User: A glutamine sits in an arginine-rich loop region of my target, a pentapeptide repeat-containing protein from an unclassified Streptomyces. How does this 74-residue minibinder meet it?

Target: MRAGLRRIQAAGAHFDDTYLTRAEMEDARLRRASLIRAGLPGAVLRGADLREADLRDADLTGADFTGAKNLLTAGFNGAVLKNTRELPS

Starting binder: MDLDKFEDVIEKFSFKHKVAAFLEESGPDLIAFGFFLPDGGFFPLRTVPAKDLSEEKLKKELEEIYKDYKKKKQ

Modelled complex:
Amino acid sequence: MRAGLRRIQAAGAHFDDTYLTRAEMEDARLRRASLIRAGLPGAVLRGADLREADLRDADLTGADFTGAKNLLTAGFNGAVLKNTRELPS
Amino acid sequence: MDLDKFEDVIEKFSFKHKVAAFLEESGPDLIAFGFFLPDGGFFPLRTVPAKDLSEEKLKKELEEIYKDYKKKKQ
Repeated sequence: MRAGLRRIQAAGAHFDDTYLTRAEMEDARLRRASLIRAGLPGAVLRGADLREADLRDADLTGADFTGAKNLLTAGFNGAVLKNTRELPS
Repeated sequence: MDLDKFEDVIEKFSFKHKVAAFLEESGPDLIAFGFFLPDGGFFPLRTVPAKDLSEEKLKKELEEIYKDYKKKKQ
């Protein structure tokens, strides 16, 4: 399983139901990406651009959103937010 | 290296085929691209010199990768 995804250009990516445990996605470009029901426990999303990204029902347990951009435009309904960094609890 | 210039091609490809296409820097002056598999891996990955990659070439290469992927899944 690959962990090094820093600074990738993945706009519009269809990550639904994808398993990205502990993915290193620092500064990743994820505008309009769909991550519905994605598994992202422990993922590092520091500085990632999540404009209009869809994270409904995603597992974000322990994920780090420090410095992530455009979070107010992203959808988190139903997501697991336990122990996240820099998301409202 | 400026991966933002490929945003439109990547986004449209991912929307069209419902896949997670991406580009990344791969060492000095190299760009790698492909799309993710559901288990968090990706395959196949192509790597080219950044100077040789245009939006038109990226679109063509991604379609070739997708065609091969569909043959293996059908």

Expert: Binder L23 pairs backbones with that glutamine, target Q9, while binder L3, E7 and I10 gather around it. Acidic binder residues meet target R7, R29 and R32. All structures and outcomes here come from a computational model: plausible, but not measured.

User: Each round mutates the parent, the best design so far. What does S14D+K18L+L23I do?

Expert: Predicted binding is far weaker. In the parent, S14 on the first helix grazes target A11 to A13, loop residue K18 rests against target H14, and L23 on the first strand meets target Q9. The variant has no reliable placement, so contacts cannot identify the cause.

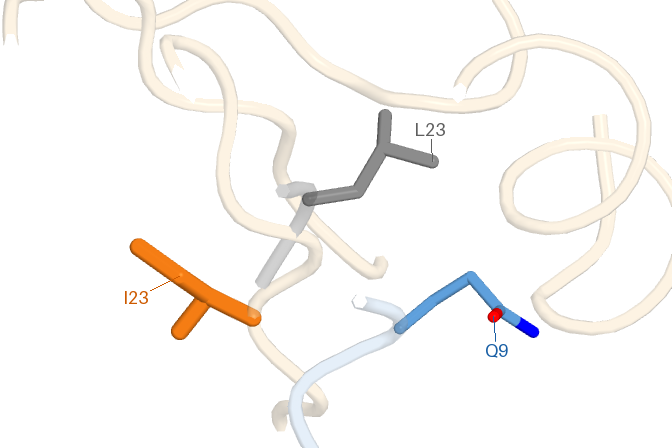
L23I near target Q9, overlaid on the parent's pose, with the old side chain gray, the new orange and target residues blue. In every panel, a dashed line is a polar contact in that particular model; the text goes by what most predictions agree on, which may be fewer bonds.

User: And L23I+P38K?

Expert: Predicted affinity hardly moves, so the parent stays. I23 keeps leucine's contacts with target Q9. Loop residue P38 only brushes the target, whereas K38 hydrogen-bonds to the target's D16 backbone, without evident benefit.

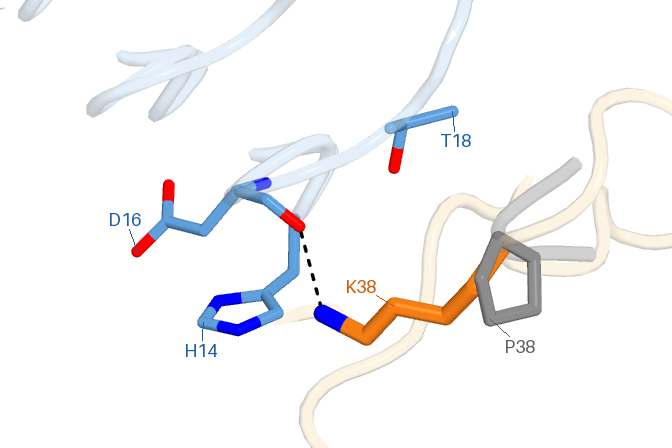
P38K with target H14, D16 and T18.

User: What about K18R+L23I?

Expert: The calculation rates it about level with the parent. Arginine, long and positive like lysine, still lies against target H14, and I23 still pairs with target Q9.

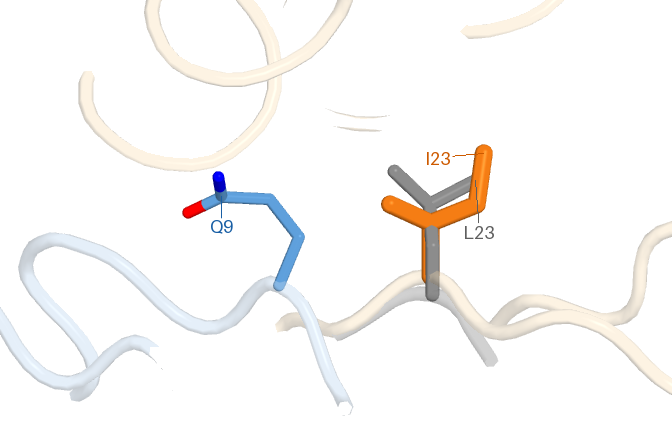
L23I beside target Q9.

User: And L23I alone?

Expert: Predicted binding is essentially unchanged. The backbone bond to target Q9 survives, and binder E24 gains contact with target I8, though binder E25 loses its salt bridge to target R7. This tolerance suggests that S14D, K18L or the combination caused the first round's drop.

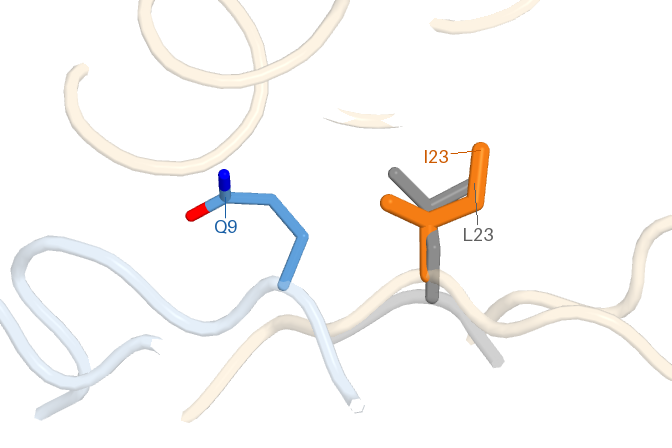
L23I on its own, with target Q9.

User: How does F15W+K18T fare?

Expert: It comes out far behind in the prediction, with no dependable pose. Tryptophan may be too bulky where binder F15 touches target G12, or threonine too short to reach target H14. This round cannot separate them.

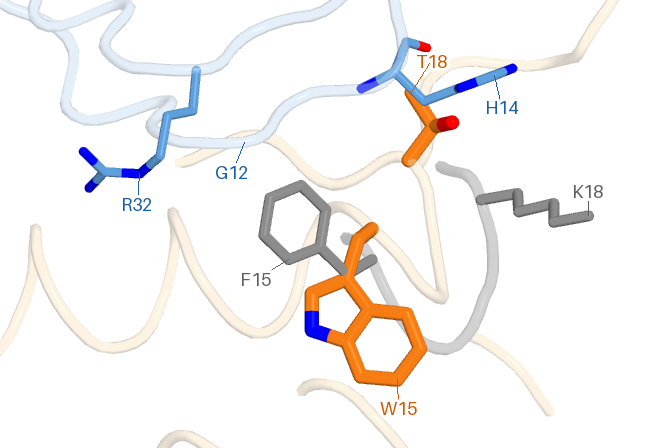
F15W+K18T overlaid on the parent's pose, with target G12, H14 and R32.

User: What happens with S14N+E25P+F36I?

Expert: Predicted affinity increases, and this becomes the parent. N14 reaches further than serine, hydrogen-bonding to the target's A11 backbone and settling against its G12 and A13. P25 trades the salt bridge with target R7 for packing. On the second strand, I36 retains phenylalanine's hydrophobic contacts with target L5 and F15. Binder D8 also gains a salt bridge to target R31. No single mutation can be credited.

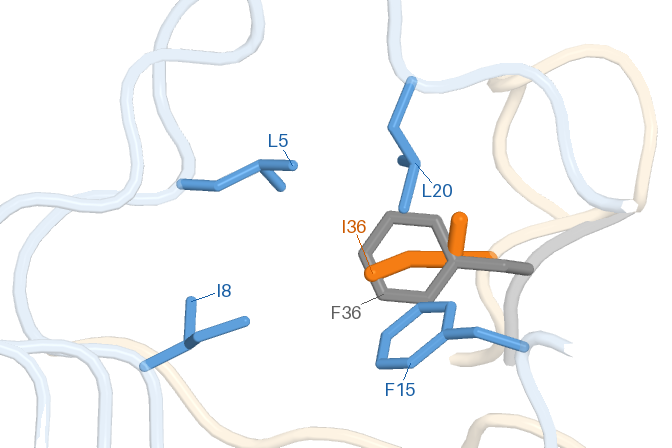
F36I among target L5, I8, F15 and L20.

User: And F42E?

Expert: It is predicted to bind better and is carried forward. On the third strand, F42 lies against target R2 and L5, whereas E42 forms a salt bridge with R2. Binder G40 also gains a backbone bond to that arginine. Matching its charge apparently serves better than covering it with a ring.

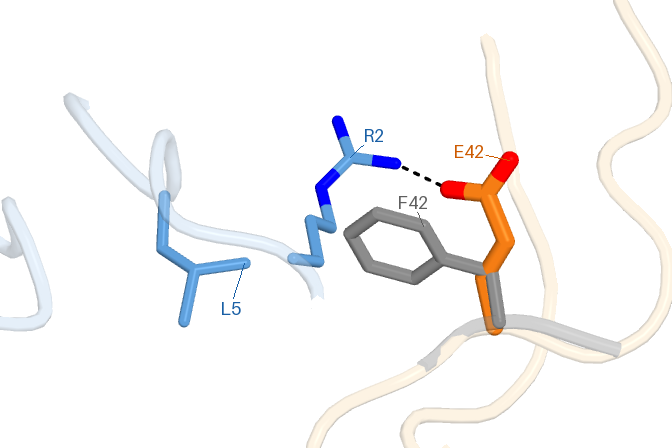
F42E with target R2 and L5.

User: What does K18H change?

Expert: Little in predicted affinity, and it is not kept. Lysine only skims target H14 in this parent, and histidine does likewise.

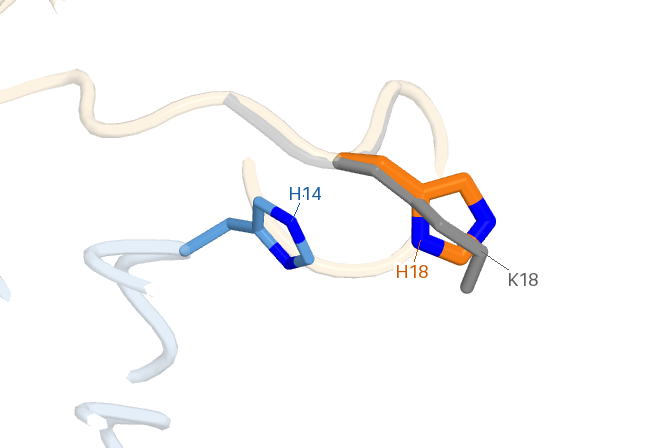
K18H near target H14.

User: How about P38K+P44G?

Expert: The pair comes out ahead in the prediction and becomes the parent. K38 retains proline's backbone bond with target Y19 and adds a hydrogen bond to the target's D16 backbone. Loop position 44 has no lasting target contact either way. Since P38K brought no gain alongside L23I earlier, the new background or glycine's flexibility may matter.

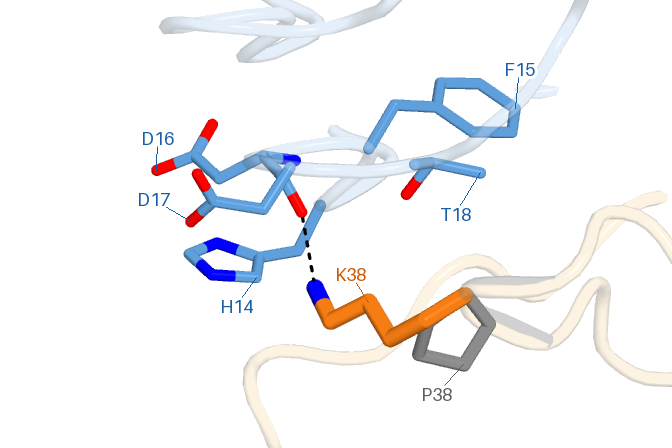
P38K beside target H14, F15, D16, D17 and T18.

User: What about L3D+L23K+L45K?

Expert: Predicted binding is weaker, so the parent stands. D3 largely gives up leucine's contact with target Q9. K23 keeps the backbone pairing but swaps packing for a hydrogen bond, and binder E7 and I10 lose Q9 too. Loop residue 45, formerly marginal, now puts a positive charge near target R2. Lost packing and repulsion may both contribute.

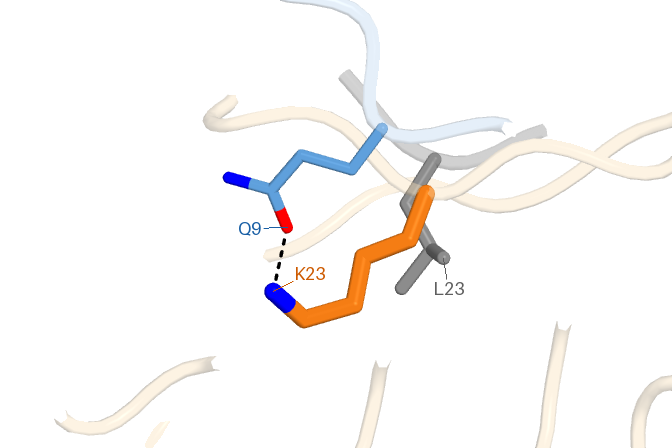
L23K with target Q9.

User: And E7R+E11P+V19E?

Expert: The calculation strongly disfavors it. R7 loses glutamate's contacts with target Q9 and R31. P11 still touches target A11 but forfeits salt bridges to R31 and R32, and proline may distort the helix. In the following loop, E19 keeps valine's backbone bond to target H14. Removing acids opposite arginines is a plausible cause.

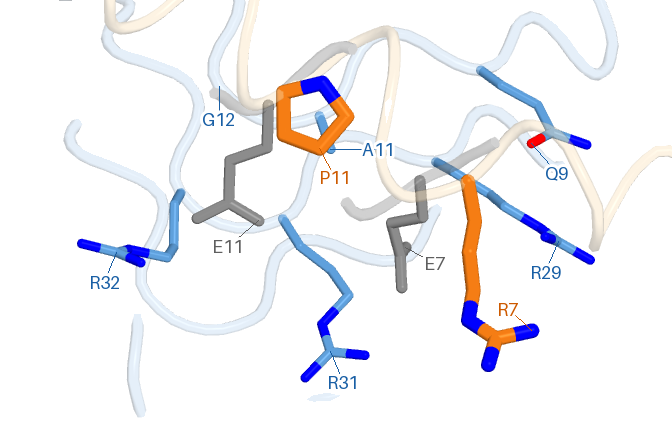
E7R+E11P with target Q9, A11, G12, R29, R31 and R32.

User: What does E11M do?

Expert: Predicted affinity holds about steady, leaving the parent in place. Methionine loses the salt bridges to target R31 and R32 but lies along target A11 and R32, so packing may compensate.

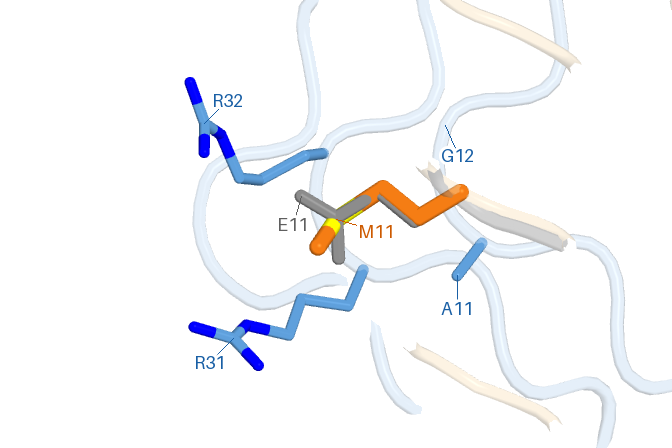
E11M with target A11, G12, R31 and R32.

User: And D8W?

Expert: It is predicted to bind about as well, and is not adopted. Aspartate's salt bridge to target R31 disappears, and tryptophan finds no stable partner. That bridge seems dispensable.

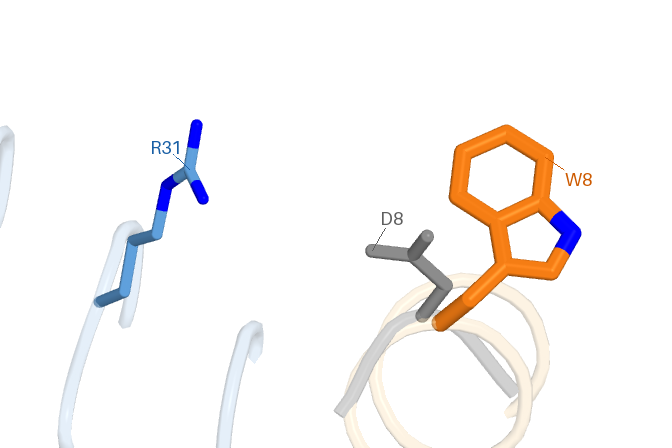
D8W near target R31.

User: How does L23H fare?

Expert: Predicted affinity decreases sharply, and the binder's placement becomes uncertain. Leucine and isoleucine both fit against target Q9, so histidine's polar ring may suit this spot poorly, though no contacts are available to confirm that.

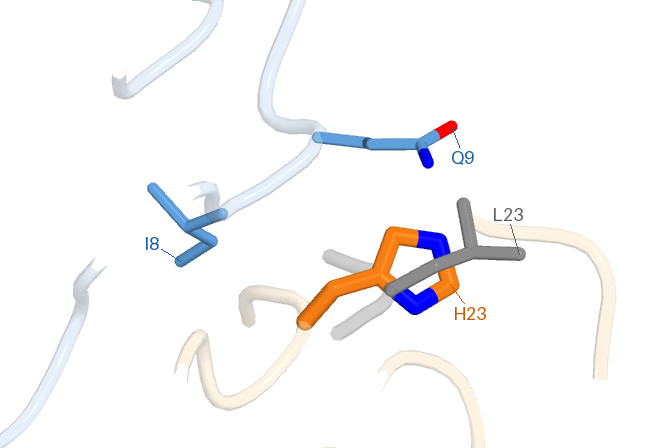
L23H with target I8 and Q9.

User: What about D4E+I10K?

Expert: It is predicted to bind much worse. E4 preserves the salt bridge to target R29. K10 replaces isoleucine's contact with target A11 by one with A10 and hydrogen-bonds to the Q9 backbone, while binder L23 loses its packing there. Lysine may disrupt a hydrophobic cluster, but the contacts hardly explain so large a drop.

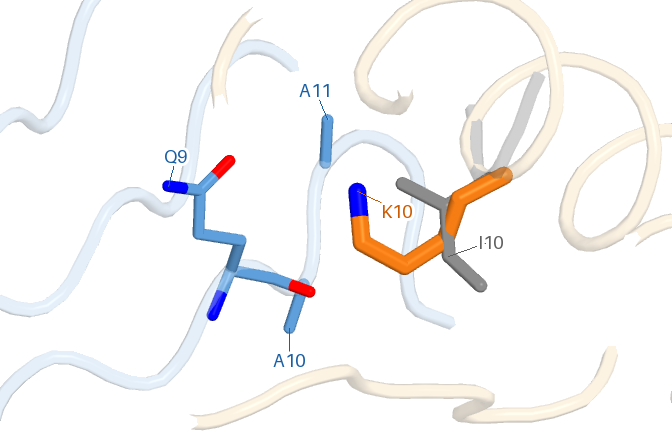
I10K with target Q9, A10 and A11.

User: And E11M+N14T?

Expert: This falls behind the parent in the prediction. M11 again replaces salt bridges with packing. T14 still touches target G12 and A13, but its hydrogen bond moves from the target's A11 backbone to G12. Since E11M alone was neutral, suspicion falls on N14T, at least in this pairing.

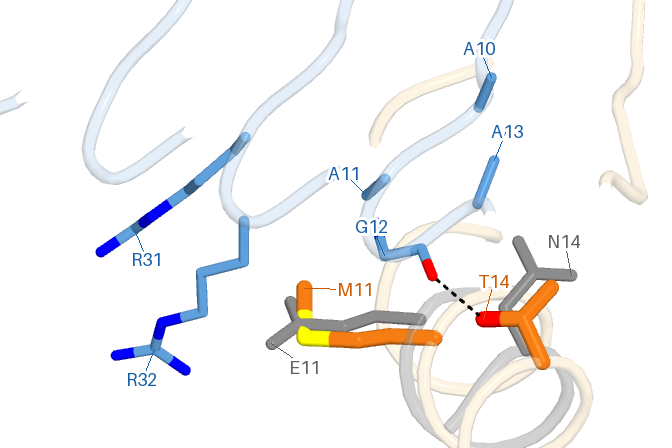
E11M+N14T with target A10, A11, G12, A13, R31 and R32.

User: What happens with L3H+E7Y+L23Y?

Expert: Predicted affinity decreases. H3 trades packing against target Q9 for a hydrogen bond, while Y23 keeps leucine's contacts. Y7 touches target A11 and R31 but loses Q9 and the salt bridge. Binder D8 and E11 also lose their bridges to R31, so weaker charge pairing may contribute.

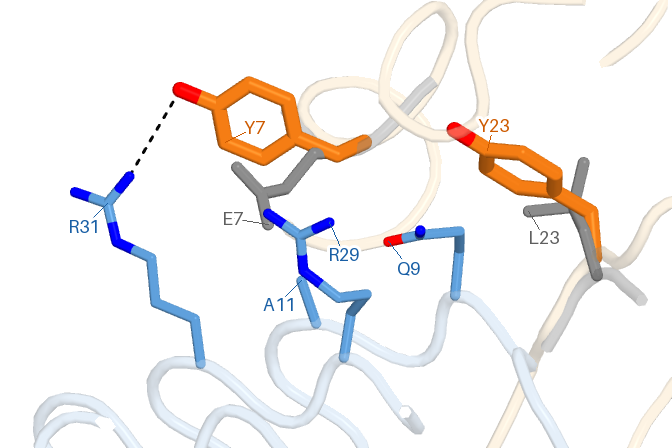
E7Y+L23Y with target Q9, A11, R29 and R31.

User: Which design is best overall?

Expert: The one carrying S14N+E25P+F36I+P38K+F42E+P44G. Its predicted binding is far stronger than the starting design's, and its interface is modelled with confidence.

Final binder: MDLDKFEDVIEKFNFKHKVAAFLEPSGPDLIAFGFILKDGGEFGLRTVPAKDLSEEKLKKELEEIYKDYKKKKQ

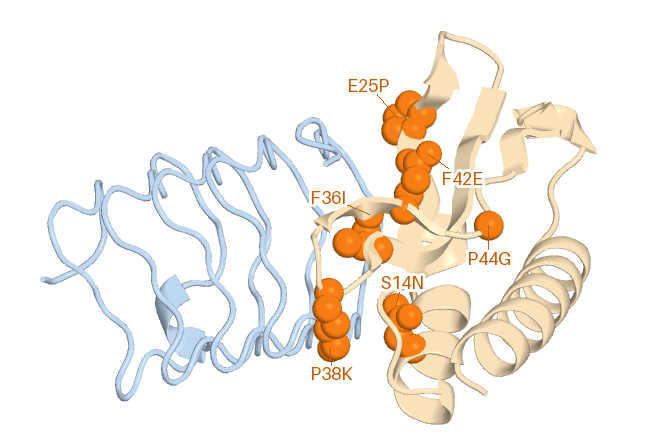
The final complex, with the target pale blue, the binder pale orange and mutated side chains as orange spheres.

User: So what does this target want?

Expert: The predictions favor backbone pairing, from binder 19, 23 and 38 to target H14, Q9 and Y19 respectively, supported by hydrophobic side chains. Leucine or isoleucine suits binder 23. L3 and I10 flank target Q9, while I36 covers target L5 and F15. Asparagine at binder 14 and lysine at 38 reach the target's backbone, although both arrived with other mutations.

Acids face the target's arginines. The clearest case is binder E42 opposite R2, with D4 opposite R29 and E7 opposite R31. Binder D8 and E11 can each be replaced, and position 18 tolerates arginine or histidine.

The calculation disfavors histidine at binder 23. On the less certain evidence of combined mutations, it also argues against threonine at 14, proline at 11, charges at 3 or 10, and positive side chains at 7 or 45, near the target's arginines.